Engineer: The target is a bacterial MarR-family transcriptional regulator: MDIDYDTGYFVTRTARAFMRVAEAQLRPLGLGVAHIPVLVCLAEEGALTQTEIAQRTHVEQPTAAALLQRMDRAGLIERSPDPRDRRATRIRLSARAEKLLPRALELLGQSNDEATAGLSSKEIETLHGLLRRALANLAAMTDEQS

The starting antibody Fv is: VH: QVQLQESGPGLVKPSETLSLTCTVSGFRIGVFDLHWVRQAPGKGLEWLGVISRSGRTFYNTPFTSRLTISVDTSKNQFSLKLSSVTAADTAVYYCARASDETLMHWGQGTLVTVSS VL: EIVLTQSPDFQSVTPKEKVTITCRASQSVSNFLHWYQQKPDQSPKLLIKHASQLLSGIPSRFSGSGSGTDFTLTINSLEAEDAATYYCQQSLMKPWTFGQGTKLEIK

Modelled complex:
Amino acid sequence: MDIDYDTGYFVTRTARAFMRVAEAQLRPLGLGVAHIPVLVCLAEEGALTQTEIAQRTHVEQPTAAALLQRMDRAGLIERSPDPRDRRATRIRLSARAEKLLPRALELLGQSNDEATAGLSSKEIETLHGLLRRALANLAAMTDEQS
Amino acid sequence: QVQLQESGPGLVKPSETLSLTCTVSGFRIGVFDLHWVRQAPGKGLEWLGVISRSGRTFYNTPFTSRLTISVDTSKNQFSLKLSSVTAADTAVYYCARASDETLMHWGQGTLVTVSS
Amino acid sequence: EIVLTQSPDFQSVTPKEKVTITCRASQSVSNFLHWYQQKPDQSPKLLIKHASQLLSGIPSRFSGSGSGTDFTLTINSLEAEDAATYYCQQSLMKPWTFGQGTKLEIK
């Protein structure tokens, strides 16, 4: 059945396929796709609060809280009191997560290379630029609705 | 503390290969995109290329045939090789780490002179 | 390739004055435009990311604005230490590109 599919359809379907492949690659490491943005931002910053993590990963506070609880149970993060604000908790990578993250990113990179096989570097960069423009437009629409 | 430091010969003969190493500390190479940027004396910044956290490279168009960027994760180093150099390749060379799609952390830079 | 053209190339300025530097992109870069400061014999230093986000530790006299193709860096009350060369840079797509630079000097 041929119907006129729009940009949103193709993006959504592609994202689901990427996530399915990524979940399979990460499973032997005890990781899930949802862990990766959190692990990366903690690696970049050293330690962050839950609010800062939610902001950096573009998720709502309850979603971030639930994810961090699961990551804590999996031994991927460590919590400590914030020395600057006694009421806040700072979150950092566990030693286990620090060891796993480079391998996880390597596997995800291999999967991305396979998924884009046959595309030139120029085509890949064009795709990234187009998607980044679309994301900026969507972010502006979301800010207006909030 | 994130630090990057360039090292290598300050003088390279024309037609030979310019080879530089960036030694990093305060982070693991396999987690971040790593860039090379250069600046000819009195000129602006010129982006040379990147090696992604997954090991994929992208080189600026004028350099696609001459530039190689590689990593050595065991030494926490990444490197630049630029073949067939001329006087036009005389510049200060910077290594840098990307954070949030920007060049947040820079090395001190090292001058490489291409001269007989 | 996305070309960034800065204006002016050079400006001699008086302390405490307002300074405006512009950057024009050859095609839209949305908000993927960043500003760097470089003092003589130093590495570039990131000031502003994503057009308008001032980095921690950068004085509040610096601000950025714009989107798409036209961007502005503003220094509201110039200090002597702000004498430097300023670069815009786009990260929408590789190759990443820099503007040609704007050199500010103190009168």

Where do they meet?

Analyst: On a helical surface. Numbering is sequential along each chain; antibody residues are marked heavy or light, and the rest are the target's. The heavy loops touch Ala43, Glu44, Leu101, Pro102 and Leu105 and form salt bridges with Asp113 and Arg132. The light loops meet Glu125, Gly129, Arg132 and Arg133. All structures and binding outcomes here are computed, with no measured affinities behind them.

Engineer: What does the mutation heavy F32W do?

Analyst: Predicted binding is reduced, so the start remains the incumbent. Heavy Phe32 in CDR-H1 rests against Ala43 and Glu44. Tryptophan may be too bulky there, but the variant has no reliable pose to show it.

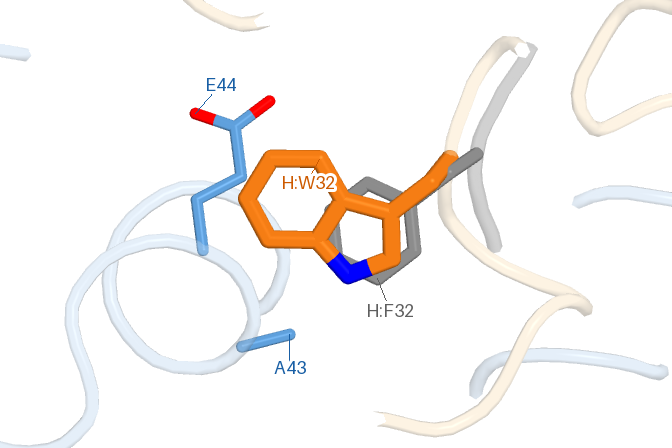
Heavy F32W beside Ala43 and Glu44, with the old side chain gray, the new one orange and target residues blue. Dashes in these pictures mark polar contacts in a single prediction; only those that persist from model to model count as bonds in the text.

Engineer: And heavy R28D/F32R?

Analyst: It comes out far behind in the prediction. The pair reverses a charge near Glu98 and Pro102 and removes the ring lying on Ala43 and Glu44. Lost packing is a plausible cause, though the new geometry is uncertain and neither mutation is isolated.

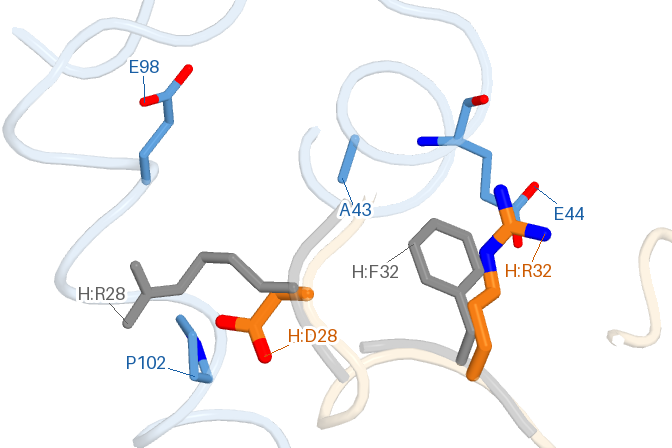
Heavy R28D/F32R with target Ala43, Glu44, Glu98 and Pro102.

Engineer: How about heavy R53S/light F32H?

Analyst: The modelled interaction gets much weaker. In the incumbent, heavy Arg53 in CDR-H2 leans on Leu105, and light Phe32 in CDR-L1 on Arg132. Smaller, polar replacements probably cover those surfaces poorly, although this variant cannot be placed with confidence.

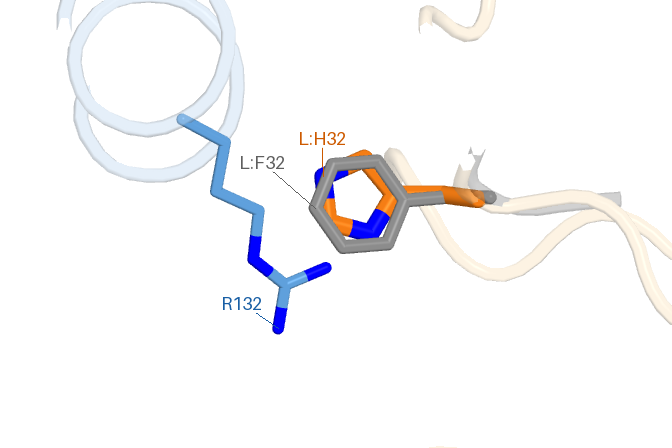
Light F32H beside target Arg132.

Engineer: What happens with light F32Y?

Analyst: Predicted binding is improved, making this the incumbent. Tyrosine keeps the ring against Arg132, and its hydroxyl allows a hydrogen bond to that residue's backbone, which may explain the gain. Elsewhere, light Ser91 loses its backbone hydrogen bond to Arg132, while heavy Arg56 settles against Asp113.

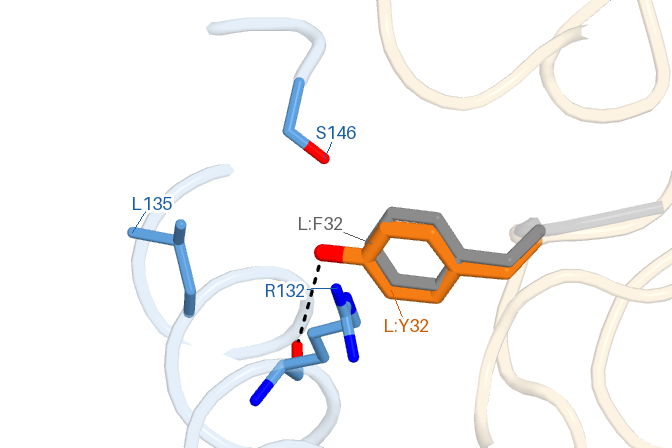
Light F32Y with target Arg132, Leu135 and Ser146.

Engineer: How does heavy R53Y/light S28G fare?

Analyst: It comes out ahead in the prediction, and both mutations carry forward. Heavy Arg53 only grazes Leu105 by this stage, whereas tyrosine packs against it, a sensible pairing of ring and hydrophobic side chain. Light Gly28 keeps serine's backbone hydrogen bond to Arg133, which needs no side chain. Their separate contributions are unknown.

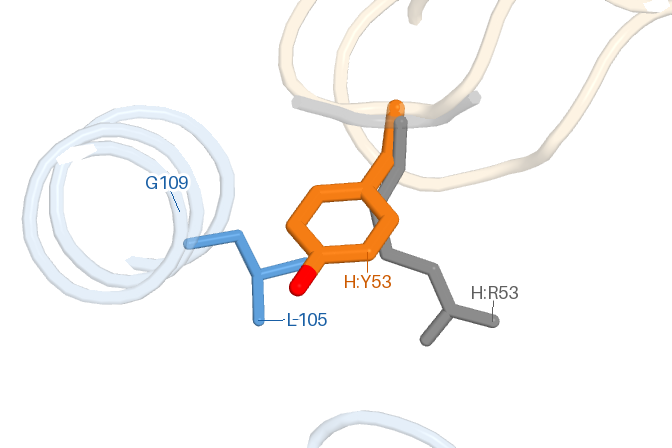
Heavy R53Y with target Leu105 and Gly109.

Engineer: What about heavy F32P/Y53M with light L92I?

Analyst: Predicted binding is sharply reduced. The heavy mutations remove the rings contacting Ala43, Glu44 and Leu105, and proline may distort its loop. Light Leu92 in CDR-L3 lies across Gly129, Arg132 and Arg133, where isoleucine's different branching might fit badly. Without a dependable pose, these remain guesses.

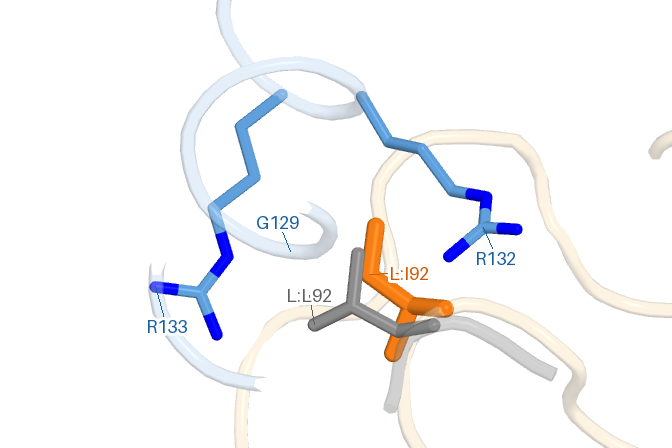
Light L92I with target Gly129, Arg132 and Arg133.

Engineer: And heavy R28N alone?

Analyst: Predicted binding is essentially unchanged, and the incumbent stays. Asparagine sits against Pro102 as arginine does, suggesting this contact needs neither a long side chain nor a positive charge.

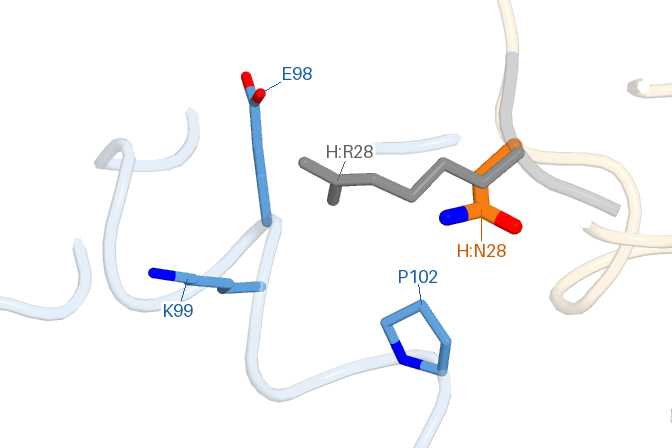
Heavy R28N with target Glu98, Lys99 and Pro102.

Engineer: What does the round with heavy R28N/G30K/M104R give?

Analyst: The modelled interaction gets stronger, and all three join the incumbent. In CDR-H3, heavy Met104 has no consistent partner, but arginine forms a salt bridge with Glu45. Heavy Asn28 stays on Pro102. Heavy Lys30 only brushes Pro102 and Glu106, much as glycine brushes Pro102 and Leu105.

Heavy Arg97 also gains a hydrogen bond to the Glu44 backbone, while heavy Ser54 leaves Gly109 and light Lys49, in the framework, approaches the target's similarly charged Arg56. Better pairing with the acidic patch could explain the gain, but neither G30K nor M104R appears alone.

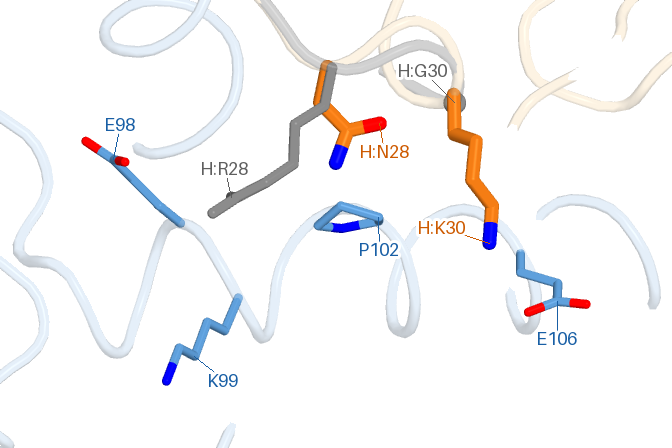
Heavy R28N/G30K with target Glu98, Lys99, Pro102 and Glu106.

Engineer: How about light G28E/S30A?

Analyst: Predicted binding is improved, and this becomes the incumbent. Light Glu28 trades glycine's backbone hydrogen bond for packing against Arg133, and light Ala30 nestles against the same arginine, which serine scarcely reaches. Glutamate's charge may suit that neighbor, though no salt bridge appears.

Heavy Lys30 replaces heavy Asn28 on Pro102, and light Met93 meets Glu125. The added packing seemingly outweighs the lost hydrogen bonds, including those from light Gln27 to Arg133 and light Tyr32 to Arg132.

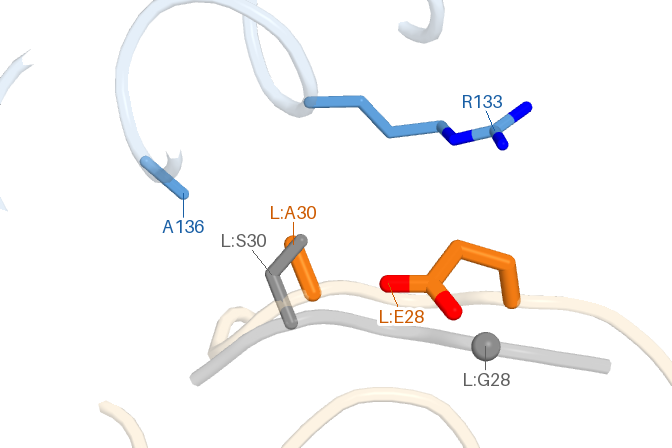
Light G28E/S30A with target Arg133 and Ala136.

Engineer: And heavy N28R/Y53R with light K94A?

Analyst: That falls behind the incumbent in the prediction. Light Ala94 in CDR-L3 keeps the packing and backbone hydrogen bond with Glu125 but cannot make lysine's salt bridge. Heavy Arg53 still contacts Leu105, and heavy Arg28 takes over Pro102 from heavy Lys30. The missing charge pair is a plausible cost, though the heavy mutations may contribute.

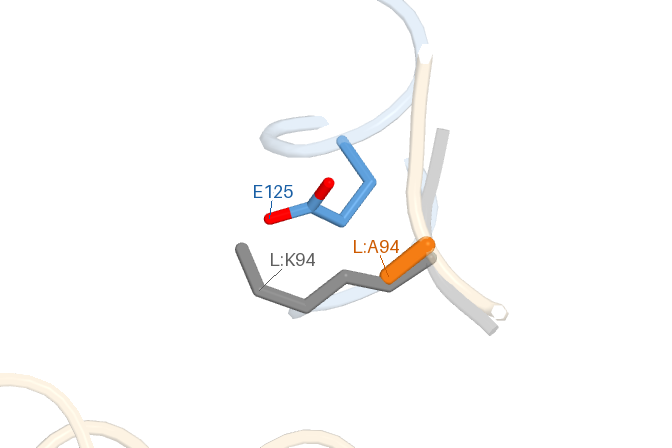
Light K94A beside target Glu125.

Engineer: What comes of heavy F32I/light E28R?

Analyst: A much weaker modelled interaction. Heavy Ile32 fails to hold Ala43 and Glu44 as phenylalanine does, and light Arg28 keeps little of glutamate's contact with Arg133, perhaps through charge repulsion. Although heavy Arg97 gains packing on Glu44, heavy Arg104 loses its Glu45 salt bridge. Glu125 also loses light Met93's packing and light Lys94's backbone hydrogen bond, so both chains are disturbed.

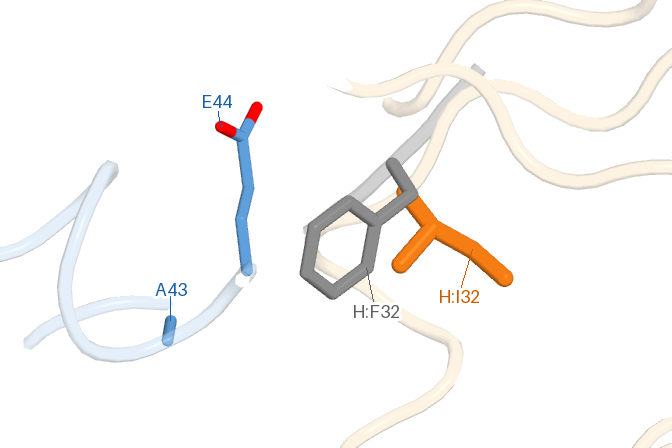
Heavy F32I with target Ala43 and Glu44.

Engineer: How does heavy E101D with light E28R/K94R do?

Analyst: Predicted binding is reduced. Heavy Asp101 preserves the Arg132 salt bridge, but light Arg28 again only skims Arg133. Light Arg94 retains the Glu125 salt bridge while losing the backbone hydrogen bond. Nearby, light Leu92 loses its backbone bond to Arg132 and light Met93 leaves Glu125, suggesting that preserved charge pairs are not enough to keep the loop seated.

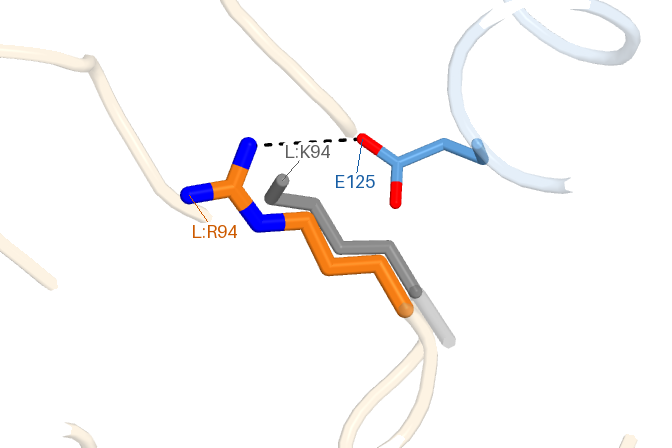
Light K94R beside target Glu125.

Engineer: And light Y32N/K94R?

Analyst: It comes out behind in the prediction. Light Asn32 hardly reaches Arg132, where tyrosine offers a broad ring. This time light Arg94 keeps the backbone hydrogen bond to Glu125 and loses the salt bridge. Either mutation could matter, but arginine reproduces lysine's full set of contacts in neither round.

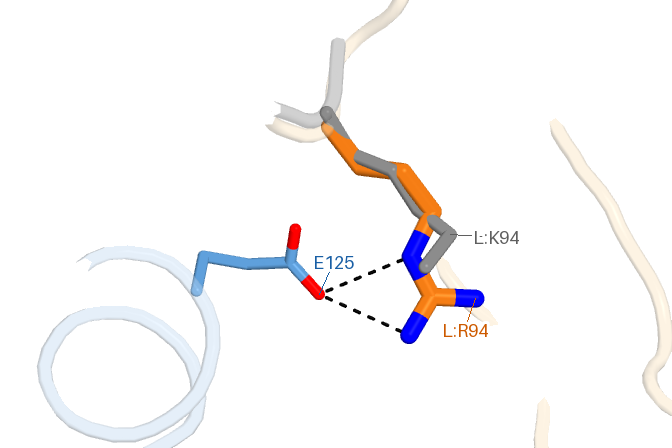
Light K94R shown with target Glu125.

Engineer: What about heavy E101W/R104K?

Analyst: The modelled interaction gets weaker. Heavy Trp101 lies against Arg132 but gives up glutamate's salt bridge, while heavy Lys104 still pairs with Glu45. Light Ser91 regains its backbone bond to Arg132, but light Leu92 stops packing there and light Met93 leaves Glu125. Bulk seems a poor substitute for the negative charge, though that mutation is not isolated.

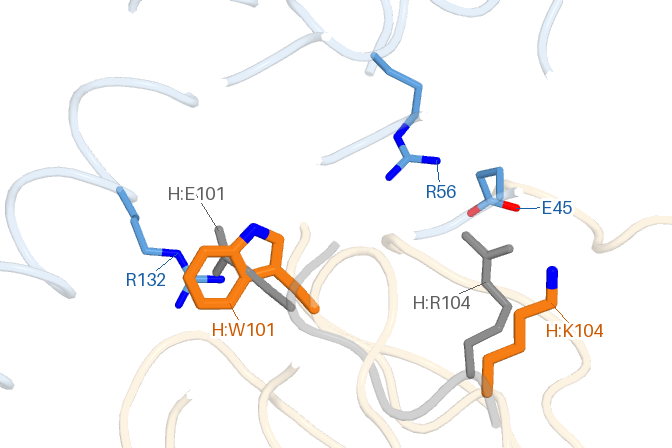
Heavy E101W/R104K with target Glu45, Arg56 and Arg132.

Engineer: How does heavy N28Y/light E28W fare?

Analyst: Predicted binding is reduced. Heavy Tyr28 exchanges a faint touch on Pro102 for one on Glu98, and heavy Lys30 slips off Pro102. Light Trp28 lacks glutamate's charge, yet keeps the Arg133 packing and adds a backbone hydrogen bond. The contacts do not clearly explain this result.

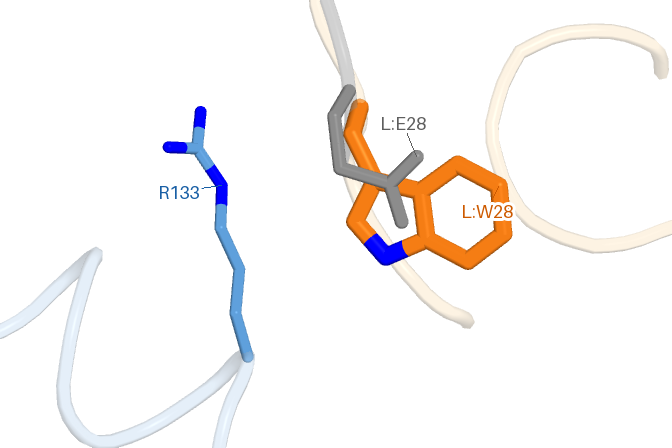
Light E28W beside target Arg133.

Engineer: Which variant ranks highest overall?

Analyst: The incumbent carrying heavy R28N/G30K/R53Y/M104R and light S28E/S30A/F32Y. It comes out far ahead of the start in the prediction, with moderate confidence in its interface. Its sequence is: VH: QVQLQESGPGLVKPSETLSLTCTVSGFNIKVFDLHWVRQAPGKGLEWLGVISYSGRTFYNTPFTSRLTISVDTSKNQFSLKLSSVTAADTAVYYCARASDETLRHWGQGTLVTVSS VL: EIVLTQSPDFQSVTPKEKVTITCRASQEVANYLHWYQQKPDQSPKLLIKHASQLLSGIPSRFSGSGSGTDFTLTINSLEAEDAATYYCQQSLMKPWTFGQGTKLEIK

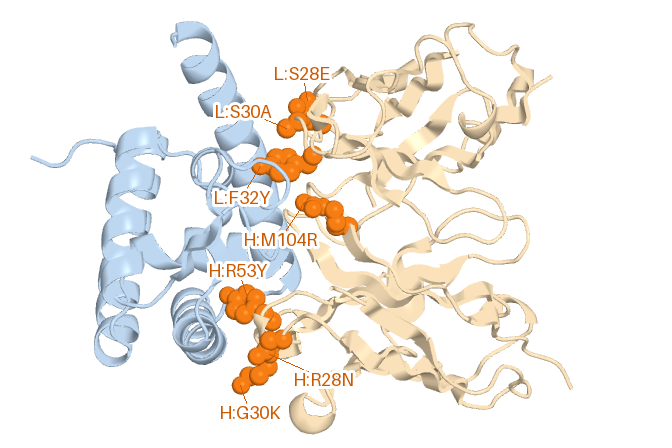
The whole final complex, with the target pale blue, the binder pale orange and side chains that differ from the start as orange spheres.

Engineer: What does this target want from a binder?

Analyst: The predictions favor aromatic packing: heavy Phe32 on Ala43 and Glu44, heavy Tyr53 on Leu105, and light Tyr32 on Arg132. They also favor complementary charges, with heavy Glu101 facing Arg132, heavy Arg104 facing Glu45, and light Lys94 facing Glu125. Light Glu28 and light Ala30 together suit Arg133. Heavy Val31 on the hydrophobic patch around Pro102, heavy Arg56 at Asp113 and heavy Phe58 on Glu125 also carry the interface, though no round varies them.

The predictions disfavor replacing heavy Phe32, even with tryptophan. They also disfavor variants with smaller polar residues at light 32, arginine at light 28, no acid at heavy 101, or alanine or arginine at light 94, although those lessons rest on combined mutations and are less certain.